Our target is a Hymenobacter protein containing a translation elongation factor EFTu/EF1A C-terminal domain: MKNSETKRLELDFTCSLPEVRLRPGLRTSVWAEDAPEYCTPCEFQQVAGSSAPVRVKVVVLDPDDRITERYVHATFYFGHPGRIVGYGQLVALVGEED

We start from this antibody Fv: VH: QVQLQESGPGLVKPSETLSLTCTVSGGSITSSRSFWGWIRQPPGKGLEWIGSIYYKGFTLYNPSLKSRVTISVDTSKNQFSLKMNSMTAADTAVYYCARLVMLQGTEKSAGVDFYLDYWGQGTLVTVSS VL: QSALTQPPSVSGAPGQRVAISCTGSSANIGGGYVVHWYQQLPRTAPKLLIYGNDERPSGVPDRFSGSQSGTSASLVITGLQPEDEADYFCQSMDFSLFAVVFGTGTKVTVL

The two are predicted to dock like this:
Amino acid sequence: MKNSETKRLELDFTCSLPEVRLRPGLRTSVWAEDAPEYCTPCEFQQVAGSSAPVRVKVVVLDPDDRITERYVHATFYFGHPGRIVGYGQLVALVGEED
Amino acid sequence: QVQLQESGPGLVKPSETLSLTCTVSGGSITSSRSFWGWIRQPPGKGLEWIGSIYYKGFTLYNPSLKSRVTISVDTSKNQFSLKMNSMTAADTAVYYCARLVMLQGTEKSAGVDFYLDYWGQGTLVTVSS
Amino acid sequence: QSALTQPPSVSGAPGQRVAISCTGSSANIGGGYVVHWYQQLPRTAPKLLIYGNDERPSGVPDRFSGSQSGTSASLVITGLQPEDEADYFCQSMDFSLFAVVFGTGTKVTVL
């Protein structure tokens, strides 16, 4: 597994807060369902579609290389534990693109 | 130990762009747990976070300033920089650079958190015609 | 507009106890984010005083202590000394803004 401090995640995402406008550039925190202590900053890069689940690409800071391919199909939560913005199932780790 | 020093012009004309650089010494800007940030303080007033950058280019910006702010990093010089467009008299302030330590979700904090453990001495920027 | 509110000033005589409040909302302190505190002596940069609600960095005297409850935090200075005369700022994260936010600042005067 290549050690990378920035990961690109593709997820099927469901927004839980109607007041949040899901769009490229949205910044929030993300964590895997089984590892909330590794909550980390992320930015939505792509949002494709208009009905849930929406396919998204998200850049995530992962300094400890915690998010690996074993998390494919796992649930990730976005936002803050006291205010969940949404959740998604990981479809793929996308390779770095220029 | 880690030291930060701001550099740049102290006087900027209205509508022009502020450009500041922070030089980091006694430590590396490529630290895996640090963000590098800019904070400003109008004379006699409080502190306002402008934005922060991770050395690989991941940025966080104050939403109220995002439209006119760019923060960048030059790892080969161990420096990071601030550009702020469309300066007005309201932007007159002391500008600080700082190191932010990222706290991930812990027993004490439910989410991503930052504190500022090292600050530069600050540089006054006056916006005046 | 500041997301965290502090009293503009507090004062005490040498040896006394003063407390500085920092009031936030459910979007920051009340949402589970911790509070950090900074001391700014006259004509100097801020310096980290307390982090993680109640942790003191090396070199900070134990007469400074912090606590958090609900949507508020408090910095307490016991045994107040003349060199404690400064401005004090709280700071937290705000998830609605996804931003670092500072308190309005409190001037401590030693009488």

Binder residues carry H: or L: for the heavy or light chain, target residues have no prefix, and numbering is sequential along each chain. Every structure and every effect on binding here is computed, not measured.

The site spans several strands and their surrounding loops. On the strands, H:Phe58, H:Met102, H:Val112 and L:Phe98 gather around Pro41, while H:Phe35 and H:Tyr54 rest against Leu61. In the loops, Glu5 takes hydrogen bonds from H:Tyr54 and H:Tyr55, Asp64 forms a salt bridge with H:Arg33, and the light chain covers His80. Each step modifies the baseline, our best design so far.

We begin with H:Tyr55 to Arg and H:Ala110 to Pro, and predicted binding goes up. The arginine gives up tyrosine's hydrogen bond but stays against Glu5, placing a positive charge by an acid. In CDR-H3, alanine only grazed His80 and Pro81, whereas proline settles against Trp31, Pro36 and Cys39. Either change could explain the gain, and both enter the baseline.

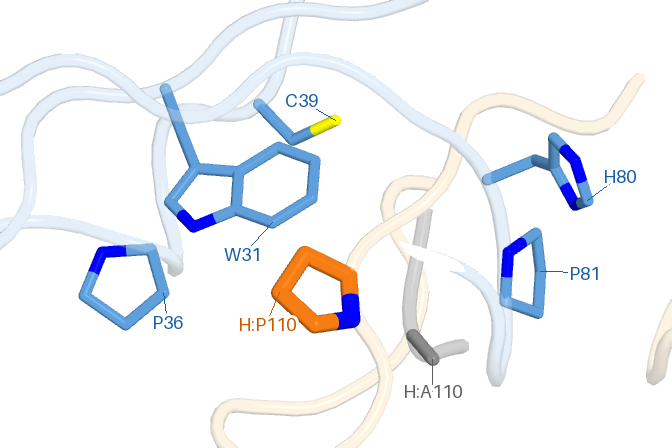
H:Ala110 to Pro, with the old side chain gray, the new one orange, and target residues Trp31, Pro36, Cys39, His80 and Pro81 blue. The close-ups each come from a single predicted structure, whose polar contacts are dashed; the text counts only contacts that most of the models share.

After H:Phe58 to Lys and H:Ser109 to Phe, predicted affinity is sharply reduced. The phenylalanine lay against Thr6, Pro41 and Leu61, while the serine just brushed Pro81 and Gly82. The variant cannot be placed reliably, so we can only suspect that a charge suits that largely nonpolar patch poorly.

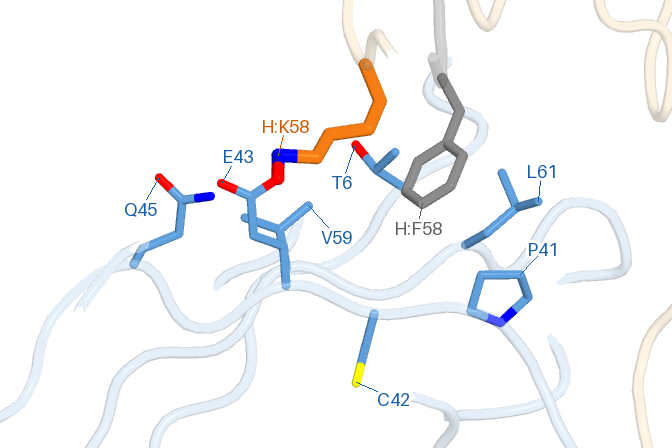
H:Phe58 to Lys, with the target's Thr6, Pro41, Val59 and Leu61.

Grafting H:Gly105 to Ala onto the baseline loosens its modelled grip. Glycine has no steady contact in this baseline, and alanine merely skims Pro36, Glu37 and Cys39. Meanwhile H:Pro110 leaves its patch for His80, suggesting that the added methyl group reshapes the loop.

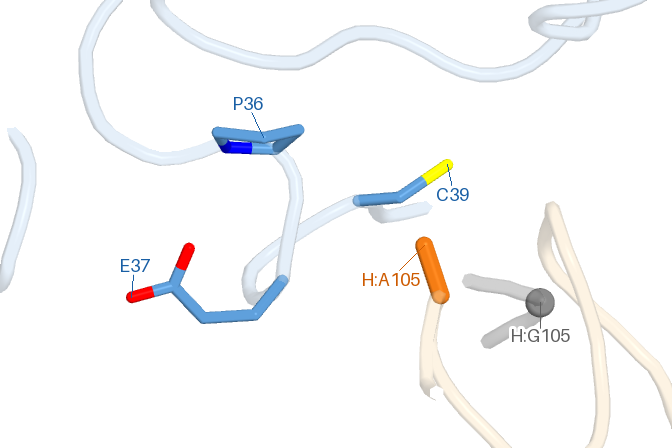
H:Gly105 to Ala, beside the target's Pro36, Glu37 and Cys39.

With H:Met102 to Phe, the binder is predicted to perform much like the baseline. Either side chain sits against Pro41. Hydrogen bonds appear elsewhere, to Glu37, Tyr38 and His80, but H:Pro110 loses its packing, perhaps cancelling the benefit. We keep methionine.

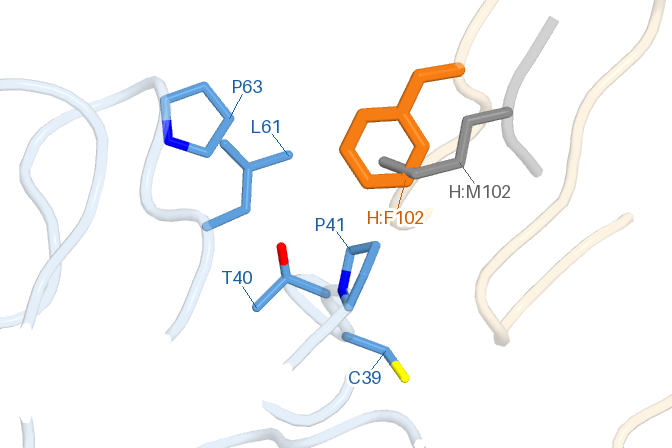
H:Met102 to Phe, near the target's Thr40, Pro41 and Leu61.

What happens with H:Tyr54 to Met and L:Gly32 to Leu is that computed binding falls steeply. Tyrosine touched Glu5, Leu61 and Pro63, and glycine hardly reached Pro81. With no trustworthy bound structure, the missing ring and the added bulk are both suspects.

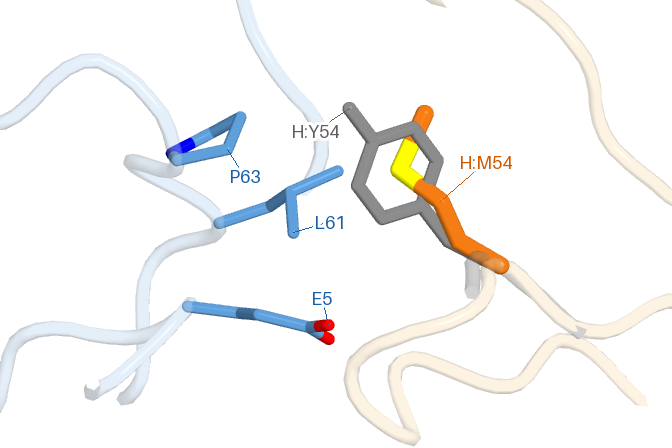
H:Tyr54 to Met, laid onto the baseline's pose, with the target's Glu5, Leu61 and Pro63.

Expected affinity after H:Phe35 to Tyr and H:Phe58 to Val is much lower. Both original rings leaned on Leu61, and H:Phe58 also reached Thr6 and Pro41. No dependable complex emerges; valine may be too short, or the new hydroxyl awkward beside a leucine.

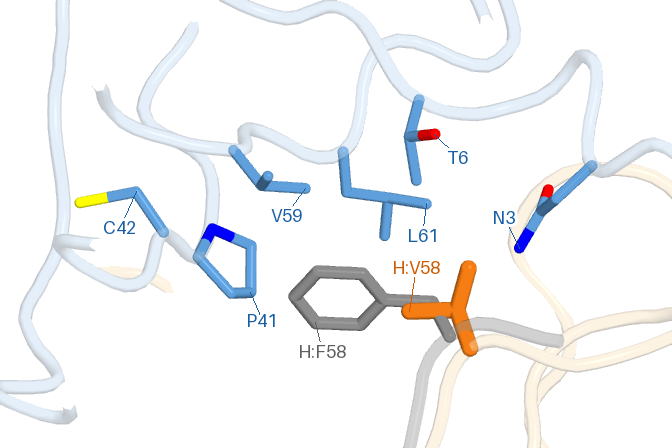
H:Phe58 to Val, with the target's Thr6, Pro41, Val59 and Leu61.

Putting H:Leu60 to Ser into the baseline greatly weakens its predicted hold. Leucine's packing against Arg27 gives way to a hydrogen bond, while H:Phe58 loses Thr6 and H:Pro110 loses Cys39. Apparently a small polar group cannot replace nonpolar bulk here.

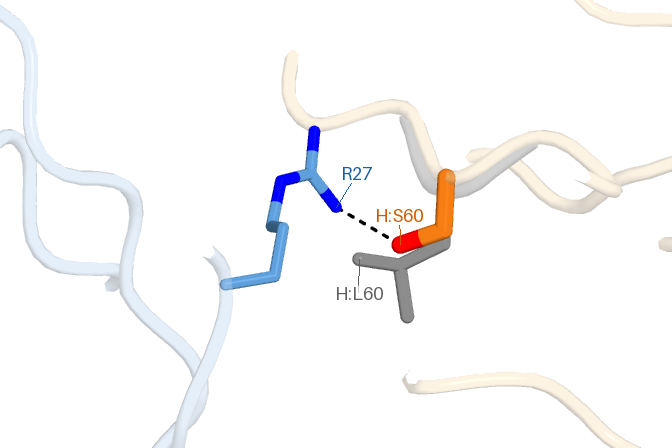
H:Leu60 to Ser, beside the target's Arg27.

Given H:Glu107 to Thr and H:Gly111 to Leu, the binder is predicted to outperform the baseline. Glutamate sat near the like charge of Glu37, whereas neutral threonine nestles against that residue. Leucine, like glycine, makes only glancing contact. Elsewhere, H:Tyr54 hydrogen-bonds to Glu5 and H:Leu60 reaches Pro41. Relief of repulsion is a plausible cause, though the substitutions are not separated. Both carry forward.

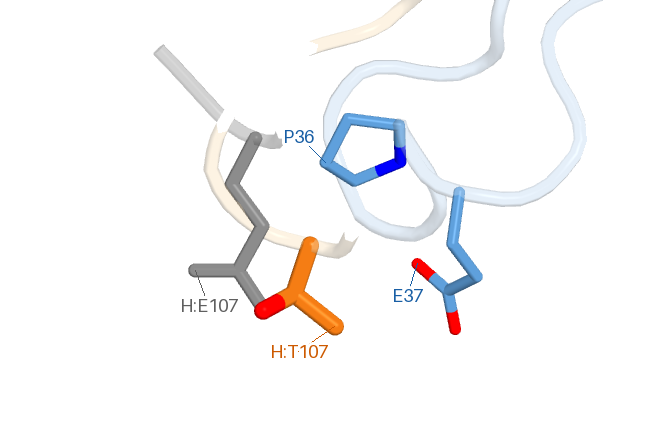
H:Glu107 to Thr, with the target's Pro36 and Glu37.

With H:Tyr54 to Arg and H:Val112 to Thr, modelled binding drops a long way. Tyrosine offered a hydrogen bond to Glu5 and a ring to Leu61, while valine covered Cys39, Thr40 and Pro41. The new arrangement is uncertain, but both replacements are more polar, which may spoil that packing.

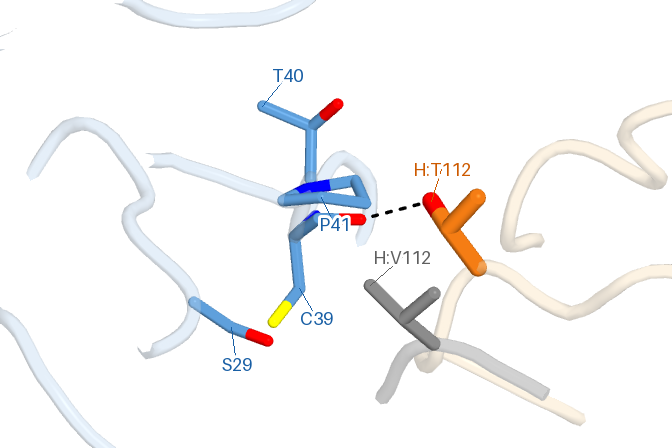
H:Val112 to Thr, near the target's Ser29, Cys39, Thr40 and Pro41.

After L:Gly31 to Asp and L:Phe98 to Ile, computed affinity is greatly reduced. Aspartate hydrogen-bonds to His80, as glycine's backbone did, and lies against it, but L:Tyr33 loses its packing there. Phenylalanine spanned Arg27, Thr28, Ser29 and Pro41; isoleucine keeps only Thr28. Either loss could matter.

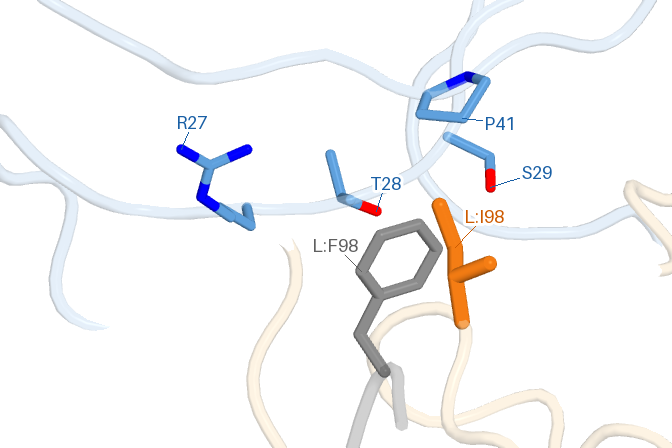
L:Phe98 to Ile, with the target's Arg27, Thr28, Ser29 and Pro41.

Grafting on H:Tyr54 to Ile and H:Leu60 to Val severely loosens the predicted grip. The tyrosine engaged Glu5 and Leu61, and the leucine met Pro41. Shorter, beta-branched side chains may not reach those partners, though we have no reliable structure to check.

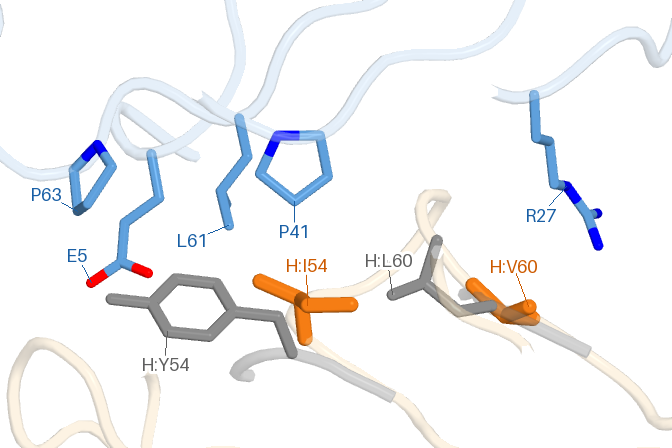
H:Tyr54 to Ile and H:Leu60 to Val, with the target's Glu5, Arg27, Pro41 and Leu61.

Next comes H:Phe114 to Leu, and the binder is expected to fall far short of the baseline. The ring only brushed Pro41, and leucine makes no lasting contact, so direct contacts explain little. However, H:Leu60 loses Pro41 and H:Gln104 loses its bond to Cys39, so the ring may brace other binder residues.

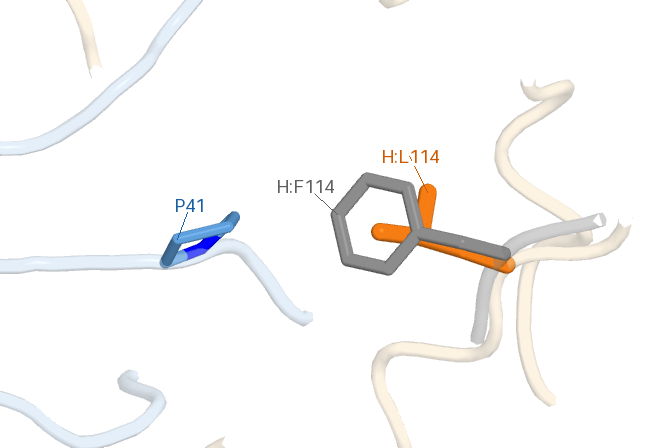
H:Phe114 to Leu, near the target's Pro41.

When H:Met102 to Phe is tried on the present baseline, predicted binding goes up. Methionine touched Pro41 and Leu61; the ring covers Thr40 and Pro41. Further off, H:Ser32 gains a hydrogen bond to Glu5, and H:Arg55 gains one to the backbone of Asn3. This substitution was neutral earlier, so its value seems to depend on H:Thr107, H:Leu111 or both, which lie in the same loop. It joins the baseline.

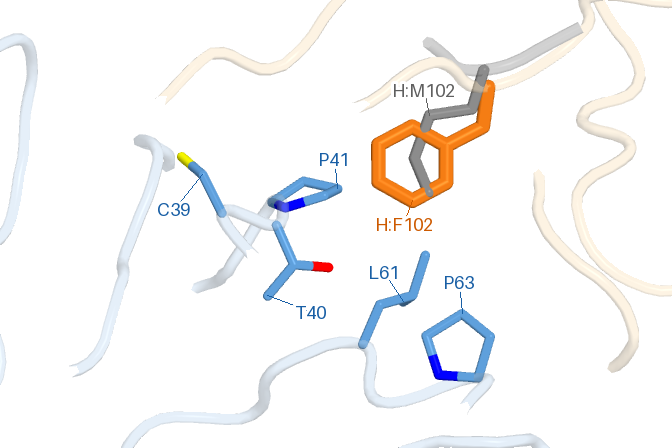
H:Met102 to Phe, with the target's Cys39, Thr40, Pro41 and Leu61.

Modelled affinity after L:Phe98 to Ile alone is far lower. Once more, contact with Arg27, Ser29 and Pro41 disappears, leaving Thr28, and H:Leu60 slips off Pro41. This substitution is therefore costly even without L:Asp31, probably because isoleucine lacks the ring's broad face.

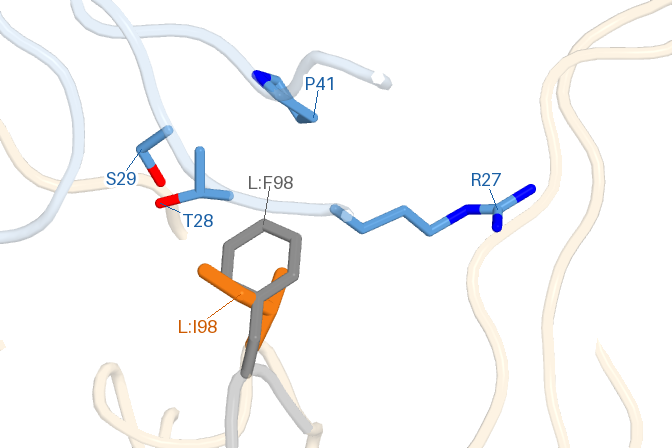
L:Phe98 to Ile, beside the target's Arg27, Thr28, Ser29 and Pro41.

Adding H:Ser32 to His and L:Phe98 to Arg leaves the computed grip much weaker. Serine bonded to Glu5, and the ring lay across Arg27 to Ser29 and Pro41. No convincing complex results; histidine may crowd Glu5, or the new arginine may repel Arg27.

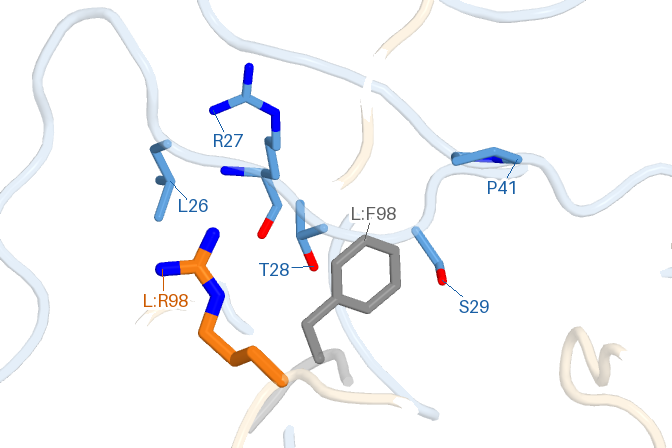
L:Phe98 to Arg, laid onto the baseline's pose, with the target's Arg27, Thr28, Ser29 and Pro41.

With H:Thr107 to Tyr and L:Phe98 to Ala, the binder is predicted to trail the baseline by a wide margin. Its placement is unresolved. A methyl group is unlikely to cover the ring's patch around Thr28 and Pro41, and tyrosine may also be too large where threonine met Glu37.

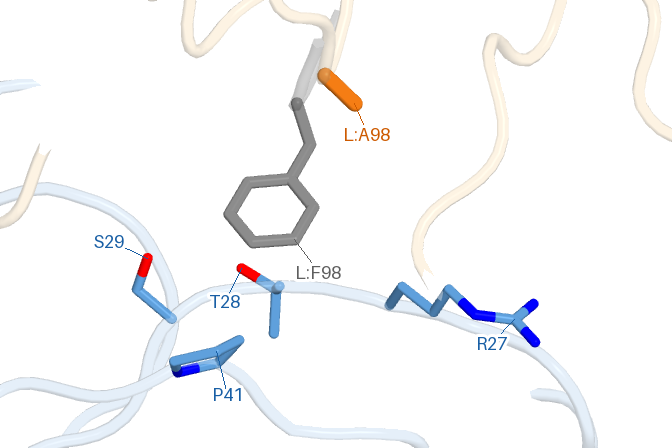
L:Phe98 to Ala, laid onto the baseline's pose, with the target's Arg27, Thr28, Ser29 and Pro41.

What happens with H:Gln104 to Asp is that expected binding goes down. Glutamine lay against Tyr38 and hydrogen-bonded to the backbone of Tyr38 and Cys39. Aspartate scarcely reaches that loop, and H:Thr107 loses Glu37. A shorter side chain with no hydrogen bond donor, carrying negative charge near Glu37, seems a poor match. Glutamine stays.

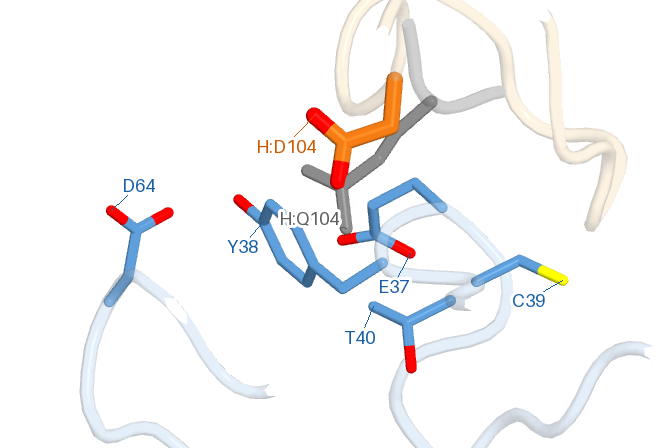
H:Gln104 to Asp, near the target's Glu37, Tyr38 and Cys39.

The best design overall combines H:Tyr55 to Arg, H:Met102 to Phe, H:Glu107 to Thr, H:Ala110 to Pro and H:Gly111 to Leu. Its interface is modelled with confidence, and it is predicted to bind far better than the start.

Here is its sequence: VH: QVQLQESGPGLVKPSETLSLTCTVSGGSITSSRSFWGWIRQPPGKGLEWIGSIYRKGFTLYNPSLKSRVTISVDTSKNQFSLKMNSMTAADTAVYYCARLVFLQGTTKSPLVDFYLDYWGQGTLVTVSS VL: QSALTQPPSVSGAPGQRVAISCTGSSANIGGGYVVHWYQQLPRTAPKLLIYGNDERPSGVPDRFSGSQSGTSASLVITGLQPEDEADYFCQSMDFSLFAVVFGTGTKVTVL

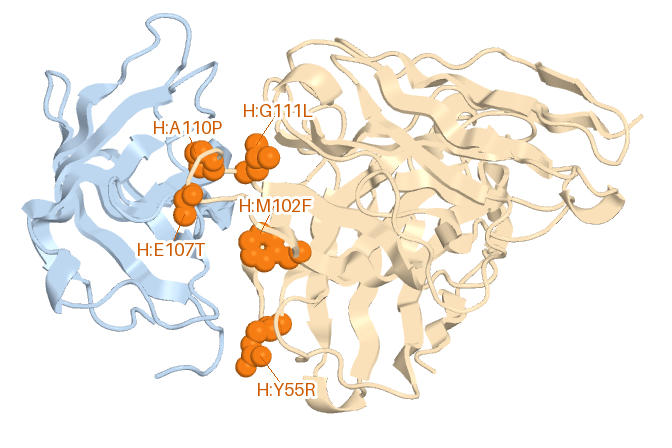
The whole final complex, with the target pale blue, the binder pale orange, and side chains that differ from the start as orange spheres.

So what does this target want? The predictions favor broad nonpolar cover around Pro41 and Arg27: a ring at L:Phe98, leucine's bulk at H:Leu60, apparent support from H:Phe114 and, in the revised loop, H:Phe102. They also favor keeping the aromatics H:Phe35, H:Tyr54 and H:Phe58 on Leu61, and H:Val112 on Pro41, though that evidence comes only from paired substitutions.

Around the rim, they favor H:Gln104 bonding to the target's backbone and glycine at H:105. As pairs, they favor positive H:Arg55 by Glu5 with rigid H:Pro110 against Trp31, and neutral H:Thr107 by Glu37 with H:Leu111. They argue against acids near Glu37, against shrinking the central rings, and against trading nonpolar packing for polar side chains, even when a hydrogen bond comes in return.